# A helical minibinder against PncC

A phenylalanine lies at the centre of the binding site on PncC, a nicotinamide-nucleotide amidohydrolase from Alphaproteobacteria, with a lysine and a glutamate one helical turn to either side. Every structure and every effect on binding described here was predicted by computation, not measured.

Target sequence: MHSDLDQTETICIGESLETQATAVLDRAKALGLQMAFAESCTGGLLAGTLTAIPGSSAVVDRCYVTYSNRAKTEMLGVPAELIAAEGAVSKAVSFAMLEGVLERSGADVGLSITGIAGPGGQETEKPVGLVYLAAARRGEQPISERMLFGDAGRTEVRSLSVDRALKLLASILD

Starting binder: YPQFLLDNPYFRRVLAENEAMLRRAREFASKNIKDRGAYARHMKYREMVAASNIREAEARVYAQ

Structure prediction before any mutation:
Amino acid sequence: MHSDLDQTETICIGESLETQATAVLDRAKALGLQMAFAESCTGGLLAGTLTAIPGSSAVVDRCYVTYSNRAKTEMLGVPAELIAAEGAVSKAVSFAMLEGVLERSGADVGLSITGIAGPGGQETEKPVGLVYLAAARRGEQPISERMLFGDAGRTEVRSLSVDRALKLLASILD
Amino acid sequence: YPQFLLDNPYFRRVLAENEAMLRRAREFASKNIKDRGAYARHMKYREMVAASNIREAEARVYAQ
Repeated sequence: MHSDLDQTETICIGESLETQATAVLDRAKALGLQMAFAESCTGGLLAGTLTAIPGSSAVVDRCYVTYSNRAKTEMLGVPAELIAAEGAVSKAVSFAMLEGVLERSGADVGLSITGIAGPGGQETEKPVGLVYLAAARRGEQPISERMLFGDAGRTEVRSLSVDRALKLLASILD
Repeated sequence: YPQFLLDNPYFRRVLAENEAMLRRAREFASKNIKDRGAYARHMKYREMVAASNIREAEARVYAQ
């Protein structure tokens, strides 16, 4: 019984979302930076993960949950013709969402997430599990990540997207 | 671009793909967007994509 799973399980587990979120918040506090986000497929889960940590209000300003294409245009100024040409799940739209976040919130750091969590929702050459993230500090060149998580389940794709978002935030705060 | 990048087949392909993408983007925008400001905004984001792709390709070659 004692030899079953006790040590192997613990060693194989990576950093929790809570640990990563705490590190991101601590770094933003140390730098005196305010953060804002745009979420689509994650529905507010990134902001929820960060705000679950006590003291997050010092550095988390707002999240735009732009779940519909119309919300992307109305809340963040994403051009409707860009969405028509490239689809909402695209590098171009992730950059437009990011720019909208930074301009409209006035935050120092922005991050956008748009993707296909499933089930369904895939398009030609855009499978379930495709997620684009973009992030930048105000005035700097954005960083983009294109993730292919696969059809891992809706909850899992959303959770993996938050994990990548936290890692991307940690990267631009470094 | 330094010559070792221009000699790299992967980097050349990324350049060519993004030049073609921007050409198609201009064709789409010319056909579908009449307002000059809206045209410029559409092309801004398409150009940002190209620049991002080229930076990623450059970084990948340097990491070899």

Residues numbered up to 64 below belong to the binder, and higher numbers to the target. The binder's third helix lay across Lys91, Phe95 and Glu99. Each design was made from, and compared with, the best so far, called the incumbent.

## The patch between Leu82 and Phe95

The first design combined p.Arg23Gln and p.Tyr45Ile. Arg23 had no lasting contact with the target, while Tyr45 lay against Pro79, Leu82, Phe95, Ala96 and Glu99, hydrogen-bonding to the last. This was a better predicted binder and became the incumbent. Ile45 gave up Pro79 and the hydrogen bond but reached Ala92, and Arg41 gained a salt bridge to Glu103. Nonpolar packing apparently sufficed here, although Gln23, still away from the target, may have contributed.

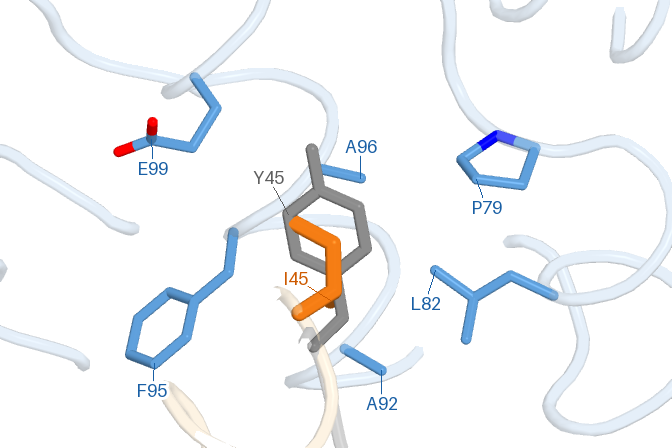
Substitution p.Tyr45Ile near Leu82, Phe95 and Glu99, with the old side chain gray, the new one orange and target residues blue. In every panel, a dashed line is a polar contact in that particular model; the text counts only contacts that most of the models share.

Next came p.Ile45Pro and p.Arg55Tyr. Ile45 covered that patch, and Arg55 hydrogen-bonded to Gln141 and the Pro142 backbone. The result was a far poorer predicted binder, with no reliable placement on the target. Proline may have distorted the helix, or tyrosine failed to replace arginine's bonds.

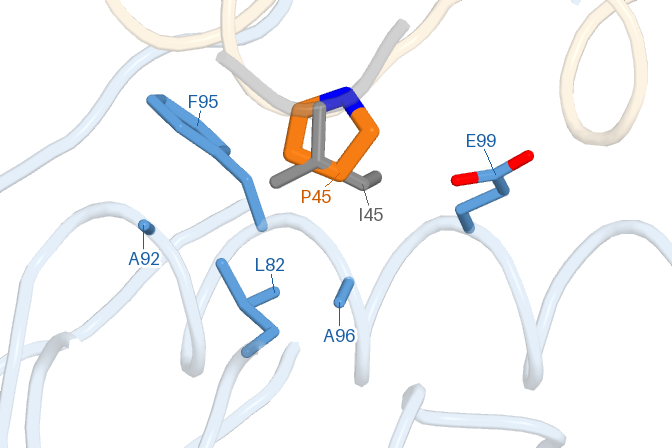
Substitution p.Ile45Pro near Leu82, Ala92 and Phe95.

Substitutions p.Ile45Phe and p.Ser52Gly changed two neighbours of Phe95, of which Ser52 also hydrogen-bonded to Lys91. They gave a much poorer predicted binder whose position was uncertain. Glycine lacks the hydroxyl and tends to loosen helices, a plausible but untested explanation.

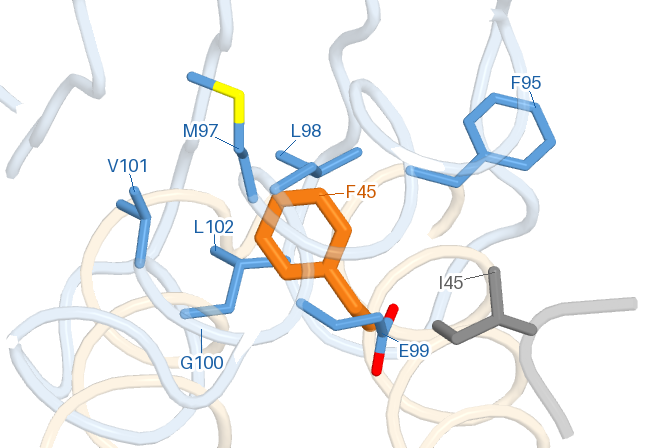
Substitution p.Ile45Phe, overlaid on the earlier pose, near Phe95 and Glu99.

## Lys91 and the margins of the site

With p.Asn32Gly and p.Asn53Ala, the binder exchanged a residue that grazed Glu81 and one that hydrogen-bonded to Lys91. It emerged a far poorer predicted binder. Gly32 made no persistent contact, Ala53 only brushed Lys91, and Arg55 lost its bond to Gln141. Removing a partner from the charged lysine was a likely cost, though glycine may also have mattered.

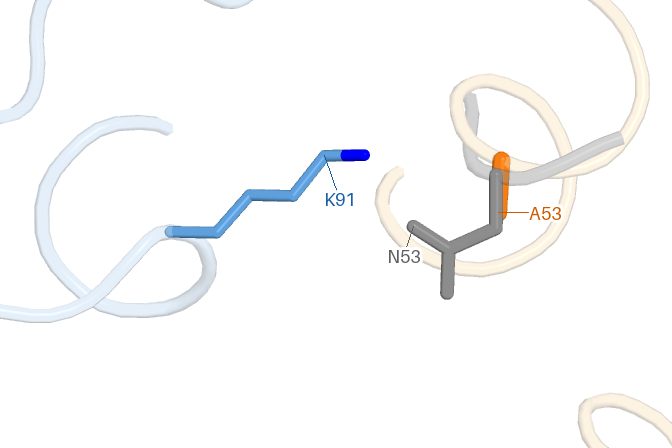
Substitution p.Asn53Ala beside Lys91.

The pair p.Ser52Pro and p.Arg55Lys replaced Lys91's serine partner and the arginine bonded to Gln141 and Pro142. This design was a much poorer predicted binder and could not be placed reliably. Proline offers no hydroxyl, and lysine keeps arginine's charge without its broad array of donors; either could have been responsible.

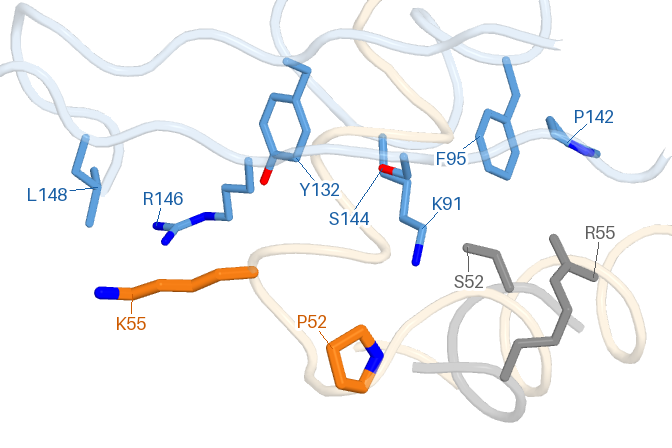
Substitutions p.Arg55Lys and p.Ser52Pro, overlaid on the earlier pose, near Lys91, Phe95 and Pro142.

In the design with p.Ile33Met and p.Arg46Lys, the outgoing isoleucine touched Glu81, and the arginine touched Leu82 and formed a salt bridge with Glu86. A poorer predicted binder resulted. Met33 kept Glu81 and Lys46 kept the bridge, but the contact between position 46 and Leu82 disappeared, as did the Arg55–Gln141 bond. Those losses perhaps outweighed small gains by Arg41 and Ser52.

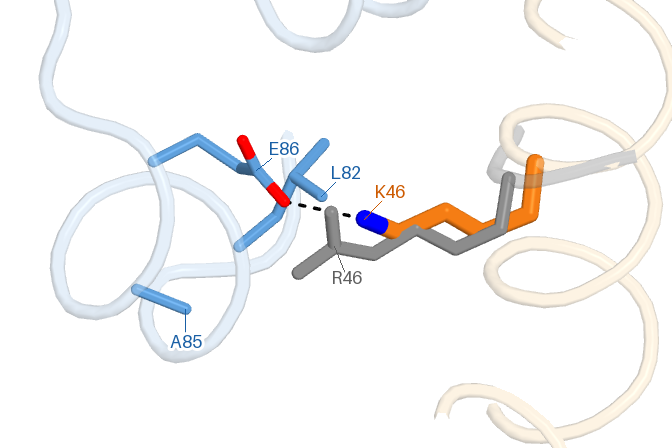
Substitution p.Arg46Lys near Leu82 and Glu86.

Met48 rested against Phe95, Glu99 and Pro142, and Glu56 formed a salt bridge with Lys91, before p.Met48Ile and p.Glu56Ile were introduced. The design was a far poorer predicted binder, lacking a dependable binding mode. Isoleucine cannot pair with a charge, and its branched shape may also have fitted methionine's space badly.

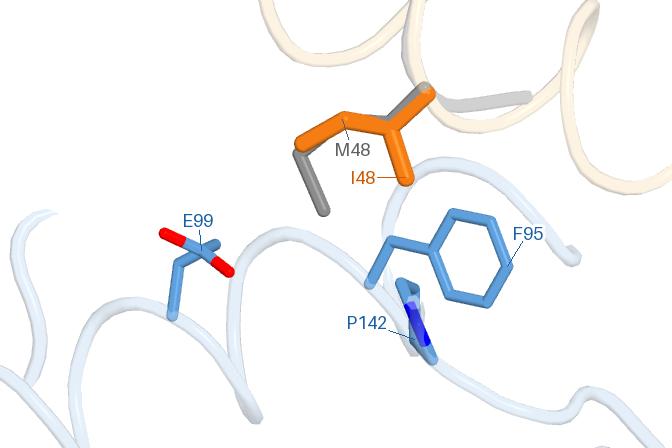
Substitution p.Met48Ile, overlaid on the earlier pose, near Phe95, Glu99 and Pro142.

## The surface around Pro79 and Leu82

Substitutions p.His42Phe and p.Ile45Gln altered two residues touching Leu82, with Ile45 also reaching Ala92, Phe95, Ala96 and Glu99. Together they made a much poorer predicted binder with no trustworthy orientation. Burying a polar amide against largely nonpolar residues was a plausible cause.

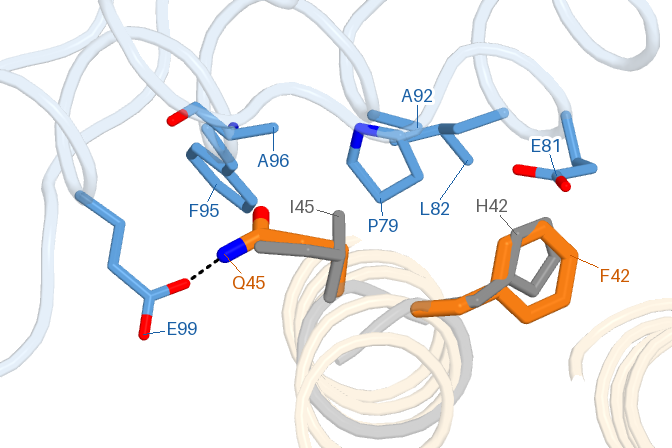
Substitutions p.Ile45Gln and p.His42Phe near Glu81, Leu82 and Phe95.

Another design carried p.Ile33His and p.Arg41Tyr. Ile33 touched Glu81; Arg41 touched Pro79, bonded to the Gly77 backbone and paired with Glu103. It was about as good a predicted binder as the incumbent, which stayed. Tyr41 lay against Pro79 and Glu99 and bonded to the backbones of Ala96 and Gly100. However, His33 left Glu81, Ile45 left Leu82, and Arg55 left Gln141, so gains and losses may have cancelled.

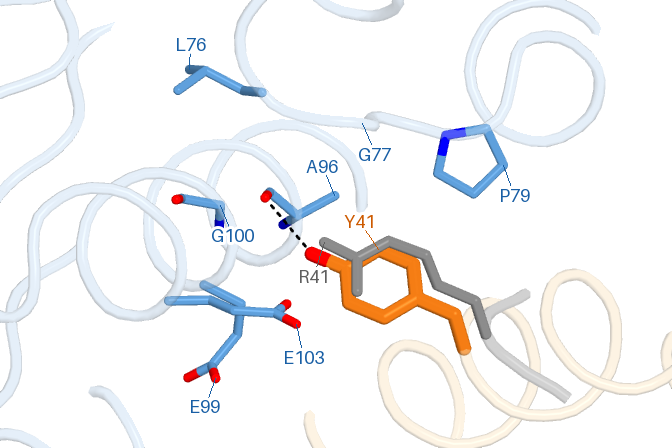
Substitution p.Arg41Tyr near Pro79, Glu99 and Glu103.

The two Leu82 neighbours were then changed by p.His42Phe and p.Ile45Tyr. The design proved a better predicted binder and took over as incumbent. Phe42 spread across Glu81, Leu82 and Ala85, while Tyr45 recovered Pro79 and the Glu99 hydrogen bond; Arg41 lost its Glu103 bridge. Broader packing probably helped. Since the Gln45 design had also carried Phe42, the gap between those two designs traced to position 45.

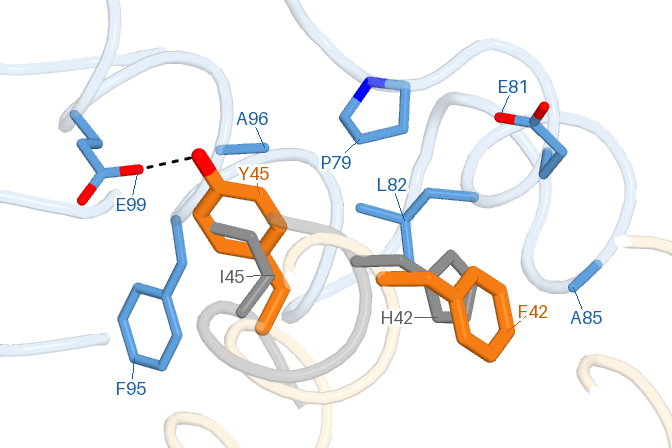
Substitutions p.Ile45Tyr and p.His42Phe near Leu82, Ala85, Phe95 and Glu99.

Substitution p.Arg46Pro removed the arginine paired with Glu86, and p.Tyr62Arg replaced a residue with no regular target contact. This better predicted binder became the new incumbent. Pro46 touched Leu82, Lys44 settled against Glu99, Arg41 left Pro79, and Arg62 stayed clear of the target. The Glu86 bridge was evidently dispensable, but the contacts did not clearly explain the gain, especially as proline usually strains a helix.

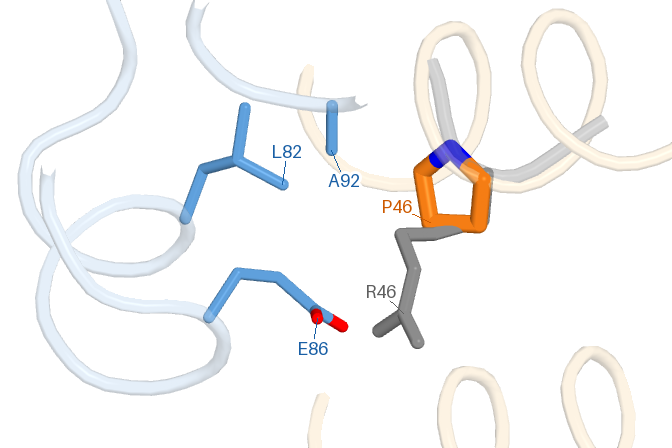
Substitution p.Arg46Pro near Leu82, Glu86 and Ala92.

## The two flanks of Phe95

Tyr45 and Ser52 both touched Phe95, bonding to Glu99 and Lys91 respectively, when p.Tyr45Gln and p.Ser52Tyr were tried. The outcome was a far poorer predicted binder with no well-defined position. Glutamine again seemed ill suited to the patch, and tyrosine may have been too bulky for serine's place.

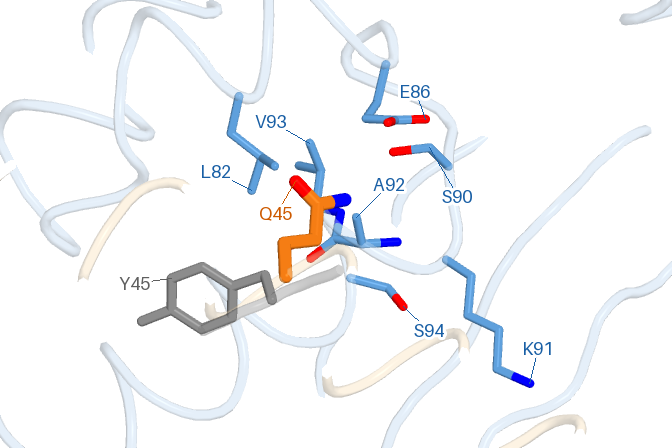
Substitution p.Tyr45Gln, overlaid on the earlier pose, near Leu82, Lys91 and Ala92.

Next, p.Phe42Met replaced the ring on Glu81, Leu82 and Ala85, and p.Ser52Glu replaced the serine bonded to Lys91. This was a poorer predicted binder. Met42 no longer reached Ala85. Glu52 stayed against Phe95 and formed a salt bridge with Lys91, but Glu56 lost its own, suggesting that the two carboxylates competed for one lysine.

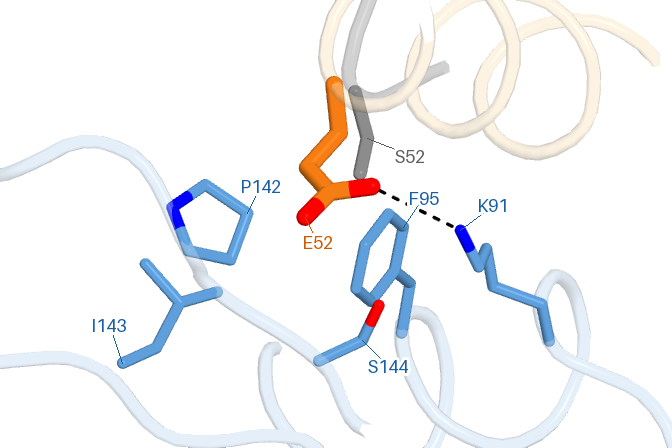
Substitution p.Ser52Glu near Lys91, Phe95 and Ser144.

The combination of p.Asn32His and p.Tyr45Phe changed a residue now clear of the target and removed the hydroxyl bonded to Glu99. It was neither a better nor a poorer predicted binder, and the incumbent stood. His32 also stayed clear, while Phe45 kept all of tyrosine's packing partners. The ring seemed to matter more than its hydroxyl, which cast suspicion on Gly52 in the earlier Phe45 design.

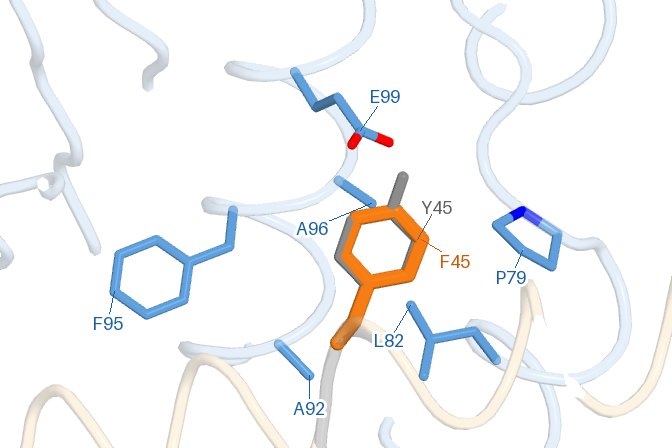
Substitution p.Tyr45Phe near Pro79, Phe95 and Glu99.

Substitutions p.Phe28Leu and p.Tyr45Arg removed two rings, one against Glu81, Ala84 and Ala85 and the other spanning Leu82 and Phe95. They yielded a much poorer predicted binder that could not be positioned with confidence. Despite the nearby Glu99, a charge probably suited the nonpolar patch badly, although the smaller Leu28 could have shared the blame.

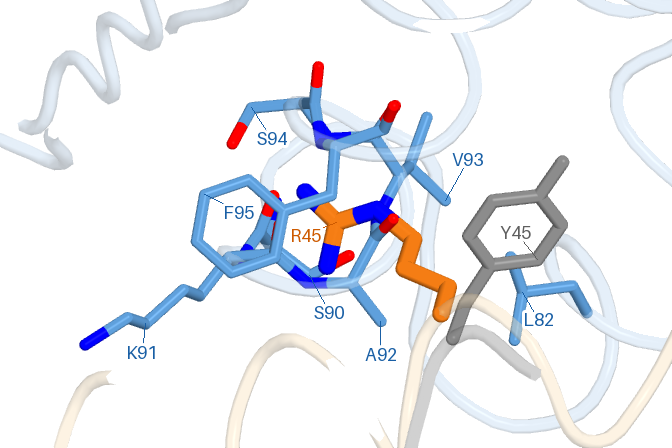
Substitution p.Tyr45Arg, overlaid on the earlier pose, near Leu82, Ala92 and Phe95.

The Glu99-bonded tyrosine was changed again by p.Tyr45Phe, now with p.Ala51Ser at a position lacking stable contacts. An equivalent predicted binder resulted and was not adopted. Phe45 preserved the packing and Ser51 merely skimmed Gln141, supporting the view that the tyrosine hydroxyl added little.

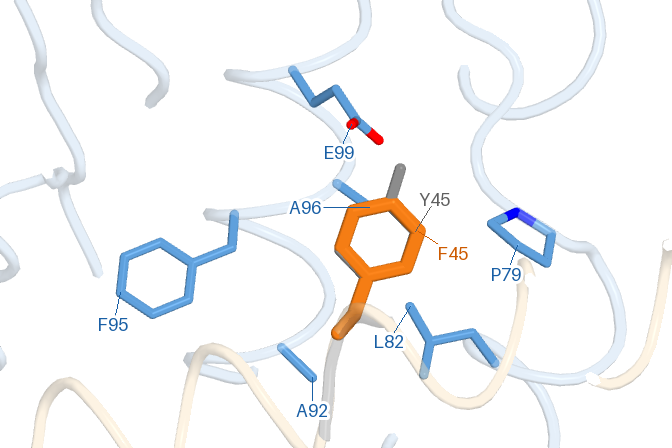
Substitution p.Tyr45Phe near Leu82, Ala96 and Glu99.

## The charged residues Glu99 and Lys91

Lys44 formed a salt bridge with Glu99, and Ser52 a hydrogen bond with Lys91, before p.Lys44Glu and p.Ser52Val. The design was a far poorer predicted binder, with its placement unresolved. Glu44 would be expected to repel Glu99, and valine cannot hydrogen-bond to lysine through its side chain; the two effects were not separated.

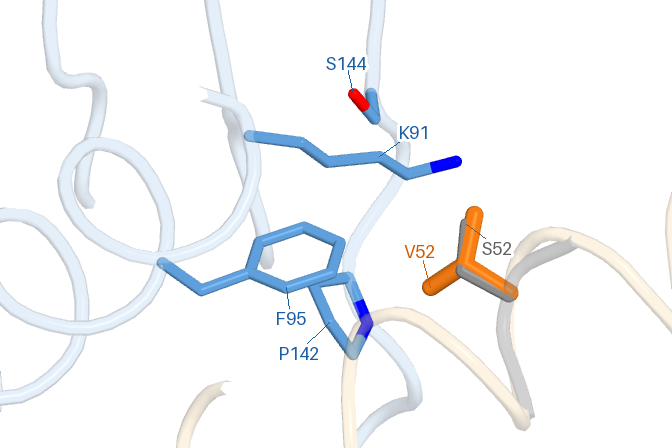
Substitution p.Ser52Val, overlaid on the earlier pose, near Lys91 and Phe95.

Substitutions p.Asn53Lys and p.Arg55Tyr replaced another Lys91 partner and the arginine holding Gln141 and Pro142. A much poorer predicted binder emerged, again without a credible orientation. Lys53 presumably set one positive charge against another, and Tyr55 may have forfeited arginine's bonds.

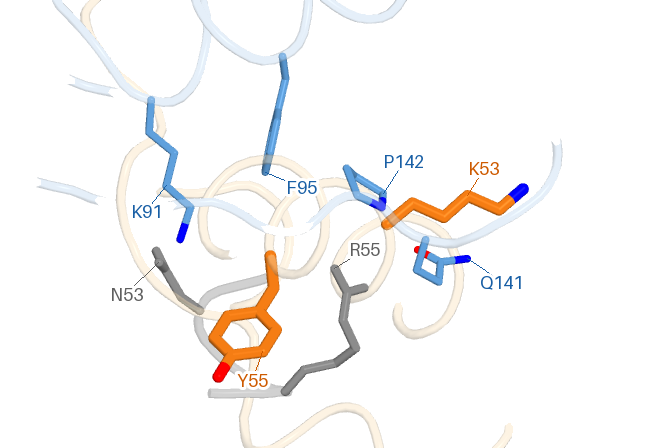
Substitutions p.Arg55Tyr and p.Asn53Lys, overlaid on the earlier pose, near Lys91, Gln141 and Pro142.

A further design joined p.Tyr45Phe, removing the hydroxyl bonded to Glu99, with p.Glu56Ile, removing the carboxylate paired with Lys91. It was a poorer predicted binder. Phe45 kept its packing and added Ala92, whereas Ile56 scarcely reached Lys91. Because Phe45 had twice been tolerated, the lost salt bridge was the likelier cause.

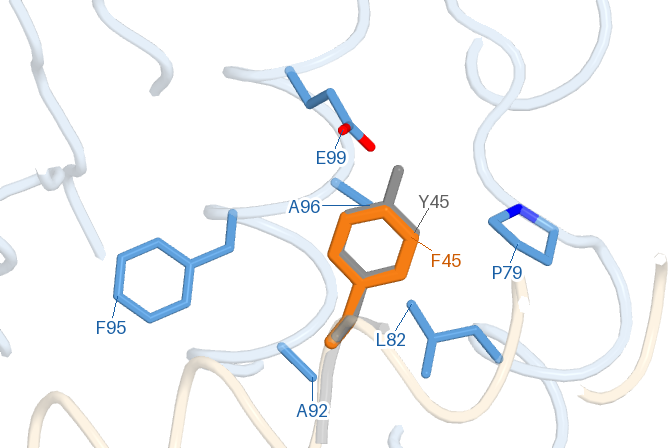
Substitution p.Tyr45Phe near Ala92, Phe95 and Glu99.

## What the site favors

The best design overall carried p.Arg23Gln, p.His42Phe, p.Arg46Pro and p.Tyr62Arg, with position 45 returned to tyrosine. It was a far better predicted binder than the starting design, and its interface was modelled with confidence.

Final binder: YPQFLLDNPYFRRVLAENEAMLQRAREFASKNIKDRGAYARFMKYPEMVAASNIREAEARVRAQ

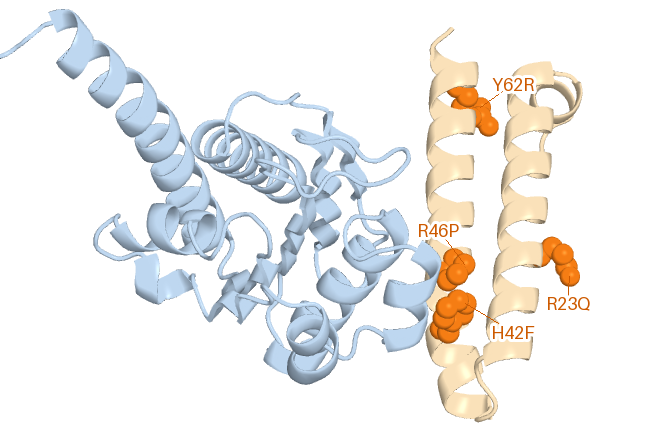
The final complex, with the target pale blue, the binder pale orange and side chains that differ from the start as orange spheres.

The predictions favored a nonpolar centre. Binder position 45 suited tyrosine, phenylalanine or isoleucine against the target's Leu82, Phe95 and Ala96, whereas designs with glutamine, arginine or proline there fared badly. Met48 and Val49 added to the cover over Phe95, and phenylalanines at 28 and 42 covered Glu81 and Ala85. Position 46 did not need a salt bridge.

Around that centre, the predictions favored matched polar partners: small Ser52, neutral Asn53 and acidic Glu56 for the target's Lys91, basic Lys44 for Glu99, and Arg55 for Gln141 and the Pro142 backbone. Every design that altered one of these was a poorer predicted binder, though always alongside a second substitution. The changes to avoid appeared to be burying polar groups in the central patch, stripping or crowding the partners of Lys91, and placing like charges opposite Lys91 or Glu99.